# A nanobody against the calcium-binding protein CcbP

The target was CcbP from Anabaena: MPRRVREDPAREDRILFEIVVDAYNETERAMSWYYYLQDKLKLPFTAKCRLPRAASPTTTHLEVVVLAMAPEDECMSEVHVIAKAGRSKLTVPLEQLECLSEDSESRQAVSDWHYWRARGYMY

The starting nanobody, numbered sequentially along its chain, was: EVQLQASGGGLVQAGGSLRLSCAASRSIRSMRSMGWYRQAPGKQRELVASIKNFGTIDYPDSVKGRFAISRDNAENTVYLQMNSLKPEDTAVYYCNTRLYGGSEFWGQGTQVTVSS

Backbone model:
Amino acid sequence: MPRRVREDPAREDRILFEIVVDAYNETERAMSWYYYLQDKLKLPFTAKCRLPRAASPTTTHLEVVVLAMAPEDECMSEVHVIAKAGRSKLTVPLEQLECLSEDSESRQAVSDWHYWRARGYMY
Amino acid sequence: EVQLQASGGGLVQAGGSLRLSCAASRSIRSMRSMGWYRQAPGKQRELVASIKNFGTIDYPDSVKGRFAISRDNAENTVYLQMNSLKPEDTAVYYCNTRLYGGSEFWGQGTQVTVSS
């Protein structure tokens, strides 16, 4: 059951007037979010990746290092990042990551994305 | 951090043309807007042209029809074509950019002098 978060006036203002202010369609909103996150995130940063759960009763989180934004064309439905888990690199939806960065602007930007997704907003 | 390098200014007679260039140190595809401003001695800096990432262009009435802004994403450069120049266009011209995260960066000025 998807959780519905309460409206947050400060985030709504940031989204409306800073992130999607110049976007008039789905593609432009996707690109606006992409460039906002690219500008705000201090890379690399450590994150916990929530693994999609199948049969296990224990939820597992994989600690990863987020290295980069995924290419723009991989972010047209939702934002993806490139992350390192041990020796492997993966492309991971940002929605699945809990940002552990000490940089407050990075934490806020990831939190703004999570808010957008949790509100159910469409590109 | 974005560095902007403006060039192309100079001395020109009234009725003439100049093309200003603003080269950016990183991809201009990621910039929310880019623009040109000018400042004449004793006056406030004023917008001359702006172009947003998705194509919206604005000009004040004082230059509309005479100036044209354009961008070249491959060269990371924004241009200002200035035609039918008048002595009142004499000023230092600055380029600027605003990013989606709110940061603003300015280039050095380039002098444009229009003689009668």
């Amino acid at each position: 059951m998807p959780r519905r978060v309460r409206e947050d006036p400060a985030r709504e203002d940031r989204i409306l007037f800073e992130i999607v202010v110049d976007a008039y369609n789905e593609t432009e909103r996707a690109m606006s979010w992409y460039y906002y996150l690219q500008d705000k995130l201090k890379l690399p940063f450590t994150a916990k990746c929530r693994l999609p759960r199948a049969a296990s009763p224990t939820t597992t989180h994989l600690e990863v290092v987020v290295l980069a934004m995924a290419p723009e064309d991989e972010c047209m439905s939702e934002v993806h990042v490139i992350a390192k888990a041990g020796r492997s690199k993966l492309t991971v939806p940002l929605e699945q990551l809990e940002c552990l960065s000490e940089d407050s602007e990075s934490r806020q930007a990831v939190s703004d994305w999570h808010y957008w997704r949790a509100r159910g907003y469409m590109y | 951090e974005v560095q902007l390098q403006a060039s192309g200014g100079g001395l020109v007679q009234a009725g003439g043309s100049l093309r200003l260039s603003c080269a950016a140190s990183r991809s201009i595809r990621s910039m929310r807007s880019m623009g040109w401003y000018r400042q004449a001695p004793g006056k406030q800096r004023e917008l001359v042209a702006s172009i947003k990432n998705f194509g919206t262009i604005d000009y004040p009435d004082s230059v509309k029809g005479r100036f044209a802004i354009s961008r070249d994403n491959a060269e990371n450069t924004v241009y200002l074509q200035m035609n039918s120049l008048k002595p009142e266009d004499t000023a230092v011209y600055y380029c600027n950019t605003r990013l989606y995260g709110g940061s603003e960066f300015w280039g050095q000025g380039t002098q444009v002098t229009v003689s009668s």

All structures and outcomes here are model predictions, untested by experiment.

## CDR1 and CDR3 along the target's helices

Carrying S30V, the binder was predicted to interact with CcbP far more weakly than the incumbent, the best design so far. Ser30 in CDR1 had rested against the target's helical Tyr35. Valine traded a hydroxyl for a branched, nonpolar group, and the model found no reliable binding arrangement.

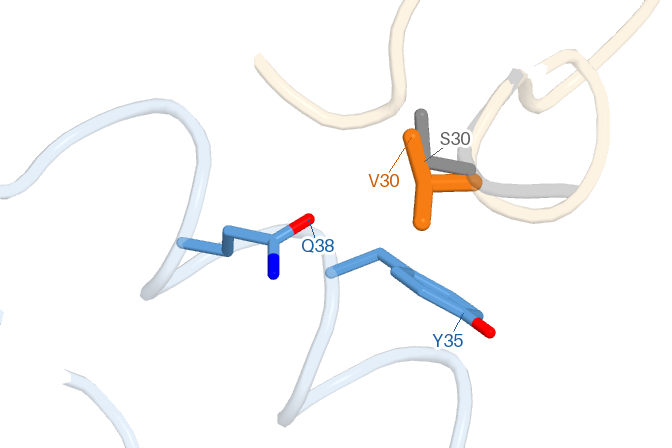
S30V overlaid on the earlier pose near Tyr35 and Gln38, with the old side chain gray, the new one orange and target residues blue. The close-ups each come from a single predicted structure, whose polar contacts are dashed; the text counts only contacts that most of the models share.

With Y100L engineered into CDR3, the binder was expected to be a much looser partner. Tyr100 had lain against the target's Ser32, Tyr35 and Tyr36, whereas the leucine variant could not be placed with confidence. A flat ring probably suited these aromatic neighbors better than a branched chain.

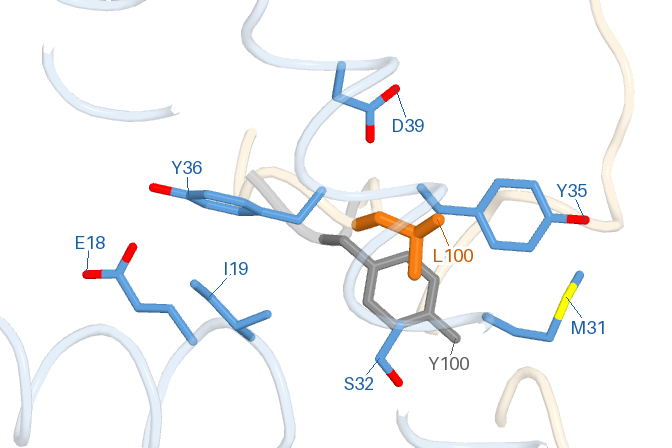
Y100L overlaid on the earlier pose near target Ser32, Tyr35 and Tyr36.

Under R26Y+L99Y+G101R, predicted affinity fell steeply. Arg26 in CDR1 had formed a salt bridge with the target's Asp39. In CDR3, Leu99 had leaned on that aspartate and the Gly101 backbone had hydrogen-bonded to target Lys40. The swaps removed one charge and added bulk and another charge, leaving the pose uncertain, but their effects could not be separated.

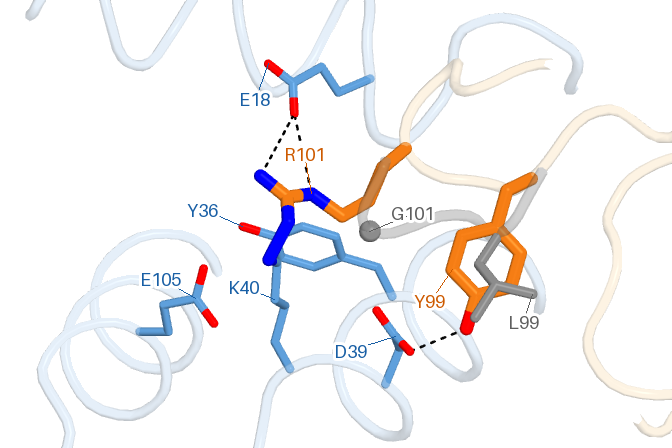
L99Y and G101R with target Glu18, Tyr36, Asp39 and Lys40.

## CDR1 and CDR2 around Asp22 and Tyr35

In the model, R32P appeared to leave the binder far worse at binding. Arg32 in CDR1 had paired with Asp22 in a target loop, and no dependable complex emerged without it. Proline cannot form that salt bridge and also restricts the backbone, so either effect may have mattered.

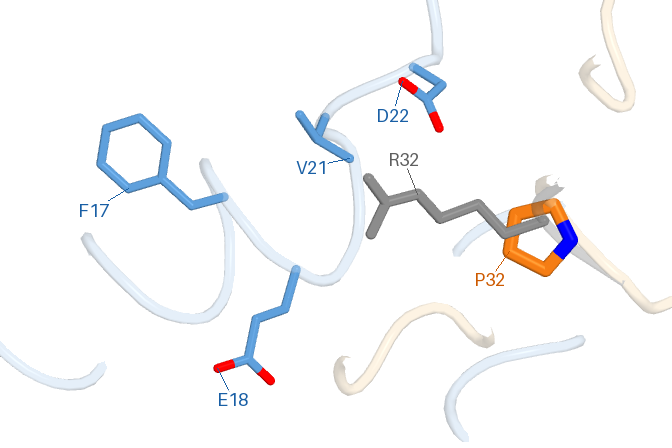
R32P overlaid on the earlier pose near target Glu18, Val21 and Asp22.

The computed affinity of the S30L variant came out far behind the incumbent's. A longer hydrocarbon replaced the serine beside the target's Tyr35. Leucine can often nestle against a ring, but here the binder's position became uncertain, for reasons the contacts did not reveal.

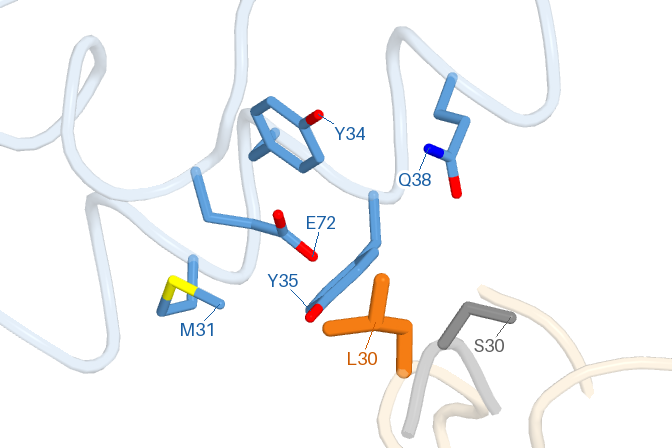
S30L overlaid on the earlier pose near target Met31, Tyr35 and Gln38.

The verdict on F54D was a large predicted destabilization of binding. Phe54 in CDR2 had covered the target's Glu28 and Met31, while the aspartate variant had no convincing fit. The swap removed a broad nonpolar surface and would have put a negative charge near a glutamate, both plausible costs.

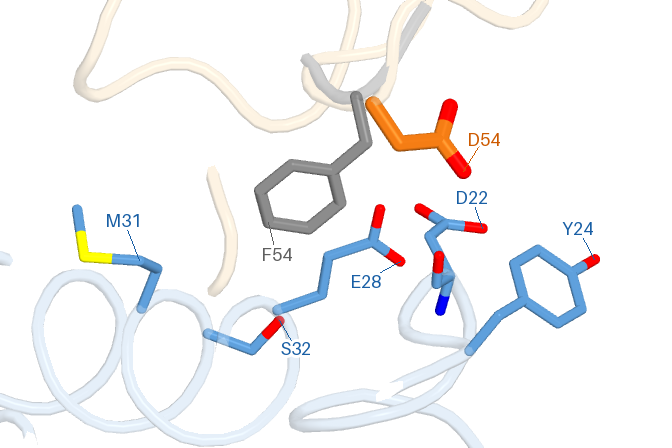
F54D overlaid on the earlier pose near target Asp22, Glu28 and Met31.

Carrying S30T, the binder formed a much weaker modelled interaction than the incumbent. Threonine kept the hydroxyl of Ser30, the neighbor of target Tyr35, and added only a methyl, yet no trustworthy pose resulted. Hydroxyl loss therefore could not explain every setback at this position.

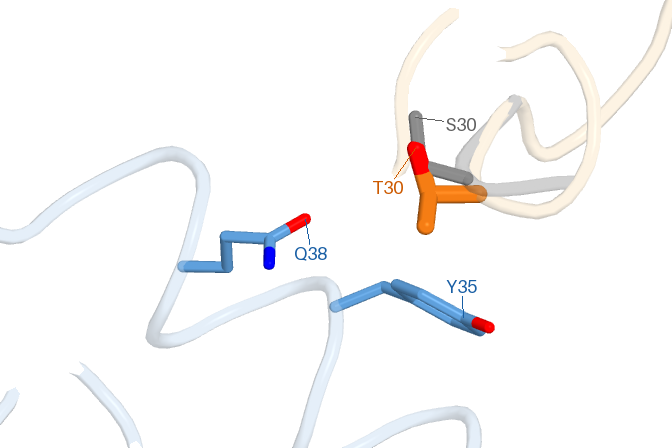
S30T overlaid on the earlier pose near target Tyr35 and Gln38.

## The edges and center of the interface

With S103T in CDR3, the binder was predicted to be a tighter partner, and this variant became the incumbent. Neither serine nor threonine held a steady contact with CcbP, so the interface offered no direct explanation. Threonine's branching may have influenced the loop's shape.

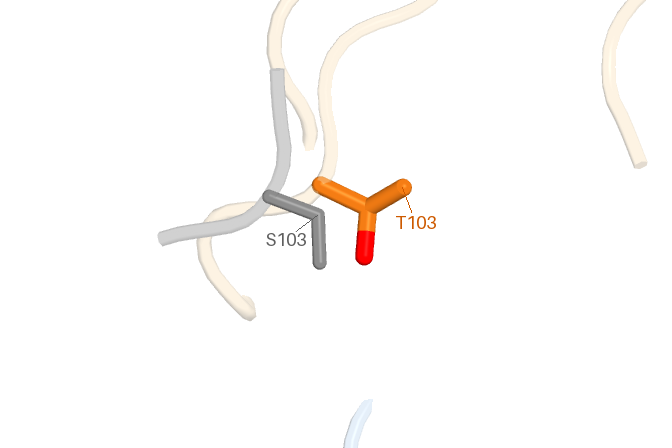
S103T, with no target residue close enough to be drawn.

Under R29S+S30I+Y100F, predicted affinity went up, and all three swaps joined Thr103 in the new incumbent. Position 29 in CDR1 only grazed the target's Tyr35, before and after. Ile30 kept its contact with Tyr35 and extended to Asp39, while Phe100 retained Ser32, Tyr35 and Tyr36 and added the nonpolar Ile19.

Elsewhere, the binder's Arg32 gained a salt bridge to Glu18 and settled against Asp22, and its Asn53 met Tyr35, although Leu99 eased away from Asp39. Broader packing may have produced the gain, but no single swap could be credited. Position 30 evidently could hold a larger residue in this setting.

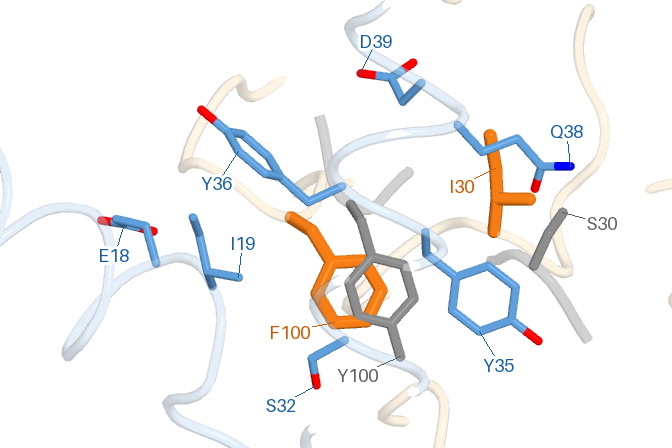
S30I and Y100F with target Ile19, Ser32, Tyr35, Tyr36 and Asp39.

In the model, T56L appeared to make the binder much worse at binding. This CDR2 position had no lasting target contact with either side chain. However, three of the binder's packing contacts disappeared: Arg32 with Asp22, Asn53 with Tyr35 and Phe100 with Ile19. The swap may have acted indirectly, by shifting how the loops sat.

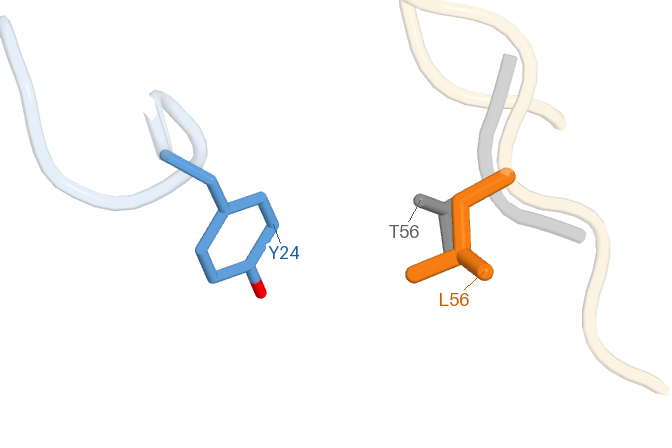
T56L with target Tyr24.

The predicted affinity of the S29K variant trailed far behind the incumbent's. Ser29 had merely brushed the target's Tyr35, yet with lysine the complex was poorly defined. So light a contact did not explain the loss, and earlier incumbents had carried a long, positive arginine here.

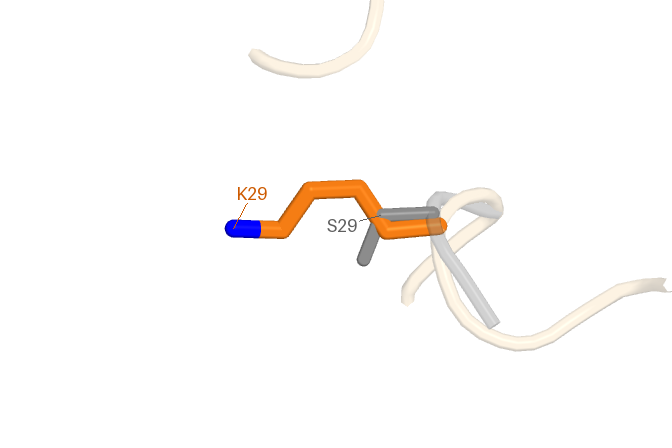
S29K overlaid on the earlier pose, with no target residue close enough to be drawn.

## The surface around Asp39 and Tyr35

R26I+L99S+F100I was predicted to be strongly destabilizing for binding. It removed the charge that paired the binder's Arg26 with Asp39, shortened Leu99, which had skimmed Glu18 and Asp39, and took away the ring facing Ile19, Ser32, Tyr35 and Tyr36. No credible pose remained. The result was consistent with a need for an aromatic residue at 100, without isolating it.

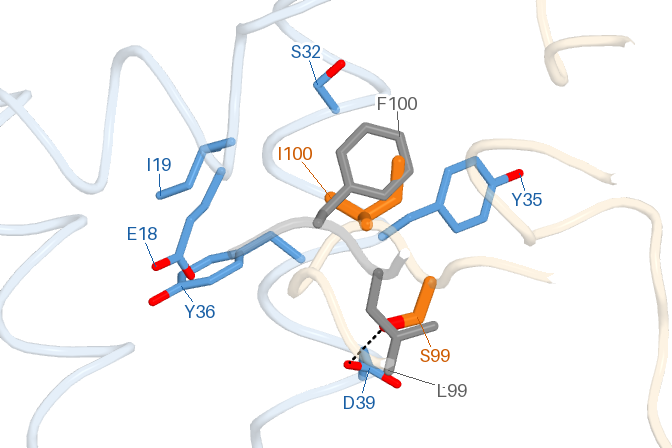
L99S and F100I with target Glu18, Ile19, Tyr35, Tyr36 and Asp39.

Carrying L99M, the binder formed a stronger predicted interaction than the incumbent, which it replaced. Leu99 had made only glancing contact with the target's Glu18 and Asp39, whereas Met99 packed against Asp39. Its flexible, unbranched chain probably reached that helical surface more easily.

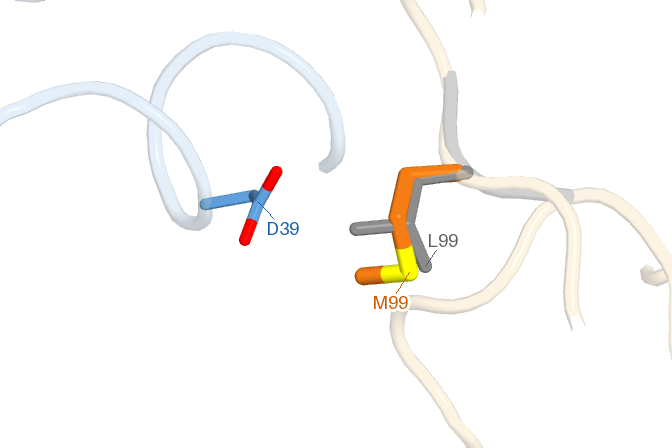
L99M with target Asp39.

With I30S+N53R+F100Y, the binder was expected to be a far looser partner. Ser30 still met the target's Tyr35 but no longer Asp39. Arg53 in CDR2 kept the asparagine's packing on Tyr35 and added a hydrogen bond to it, and Tyr100 touched the same four residues as phenylalanine. Meanwhile, the binder's Arg32 lost its packing against Asp22, and its Phe54 lost Ala23. The extra hydrogen bond apparently did not offset the reduced packing, though no one swap could be blamed.

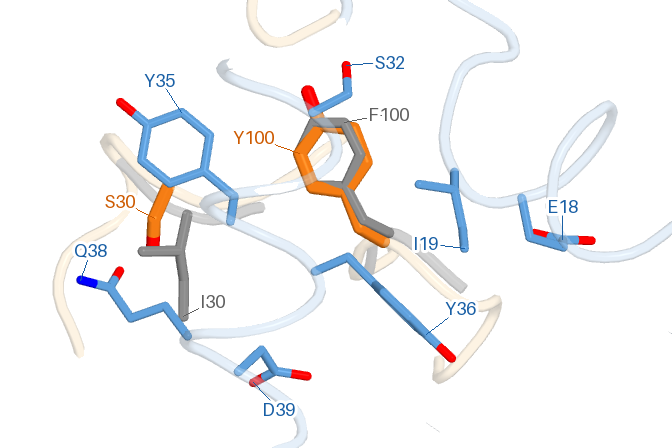
I30S and F100Y with target Ile19, Ser32, Tyr35, Tyr36 and Asp39.

## CDR2 over Glu28 and Met31

Under F54K, computed affinity dropped sharply. The incumbent's Phe54 spanned the target's Ala23, Glu28 and Met31. Lysine might in principle have paired with Glu28, but the model settled on no clear arrangement. Since both charges had fared badly here, the missing ring seemed a likelier cause than charge repulsion alone.

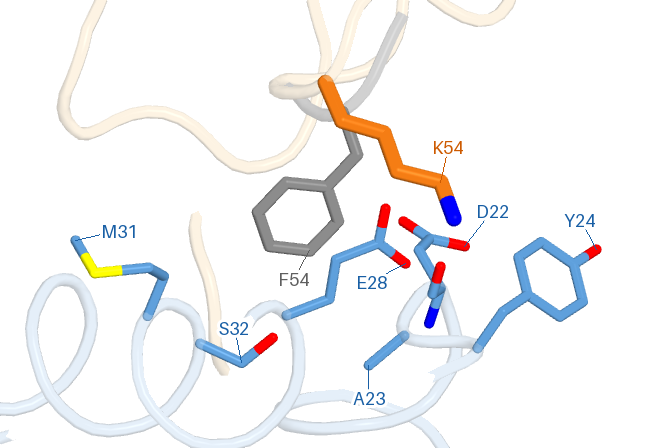
F54K overlaid on the earlier pose near target Ala23, Glu28 and Met31.

In the model, F54L appeared to leave the binder far poorer at binding. Leucine preserved nonpolar character at the site facing target Ala23, Glu28 and Met31, but it too yielded no reliable complex. The patch probably called for phenylalanine's broad, flat shape as well as its hydrophobicity.

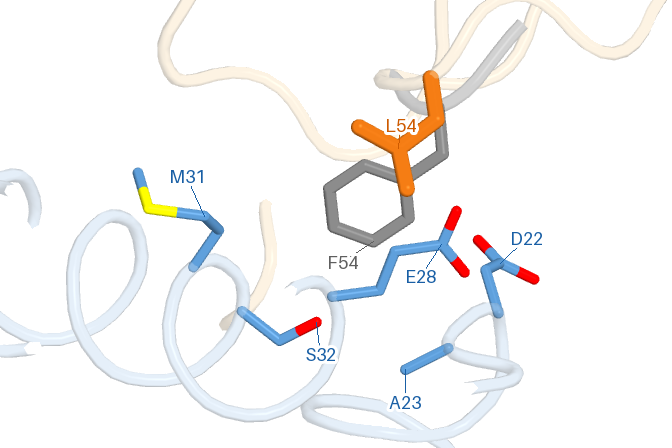
F54L overlaid on the earlier pose near target Ala23, Glu28 and Met31.

## The assembled interface

The best design carried R29S+S30I+L99M+Y100F+S103T. It had a confidently modelled interface and was predicted to bind far better than the starting nanobody.

Its sequence was: EVQLQASGGGLVQAGGSLRLSCAASRSISIMRSMGWYRQAPGKQRELVASIKNFGTIDYPDSVKGRFAISRDNAENTVYLQMNSLKPEDTAVYYCNTRMFGGTEFWGQGTQVTVSS

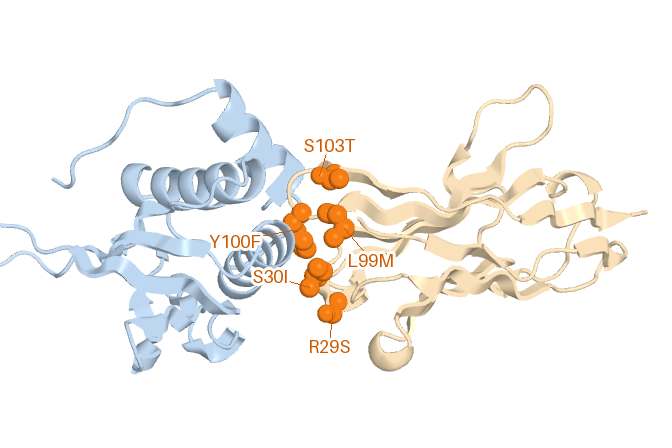
The whole final complex, with the target pale blue, the binder pale orange and side chains that differ from the start as orange spheres.

## What CcbP wants from a binder

The predictions favored two aromatic anchors on the binder: Phe54 over Ala23, Glu28 and Met31, and a ring at 100 against Ile19, Ser32, Tyr35 and Tyr36. The best design used phenylalanine at 100, although its advantage over tyrosine was never isolated. Flexible Met99 packed on Asp39, Ile30 bridged Tyr35 and Asp39, and Asn53 also lay against Tyr35.

Around this packing, positive binder residues met the target's acids. Arg26 paired with Asp39, Arg32 with Glu18 and Asp22, Lys52 with Asp22, and Arg98 with Glu18. In the final model, the binder's Gly101 shared a backbone hydrogen bond with Glu18, and its Thr103 hydrogen-bonded to Lys40. Several of these roles rested on modelled contacts alone.

The predictions argued against aliphatic replacements for either ring, a charge at 54 and proline at 32. Position 30 needed caution, since valine, leucine and threonine each fared badly alone, and isoleucine was favored only alongside other swaps. Lysine at 29 and leucine at 56 were also disfavored, showing that positions with little or no target contact were not necessarily free to change.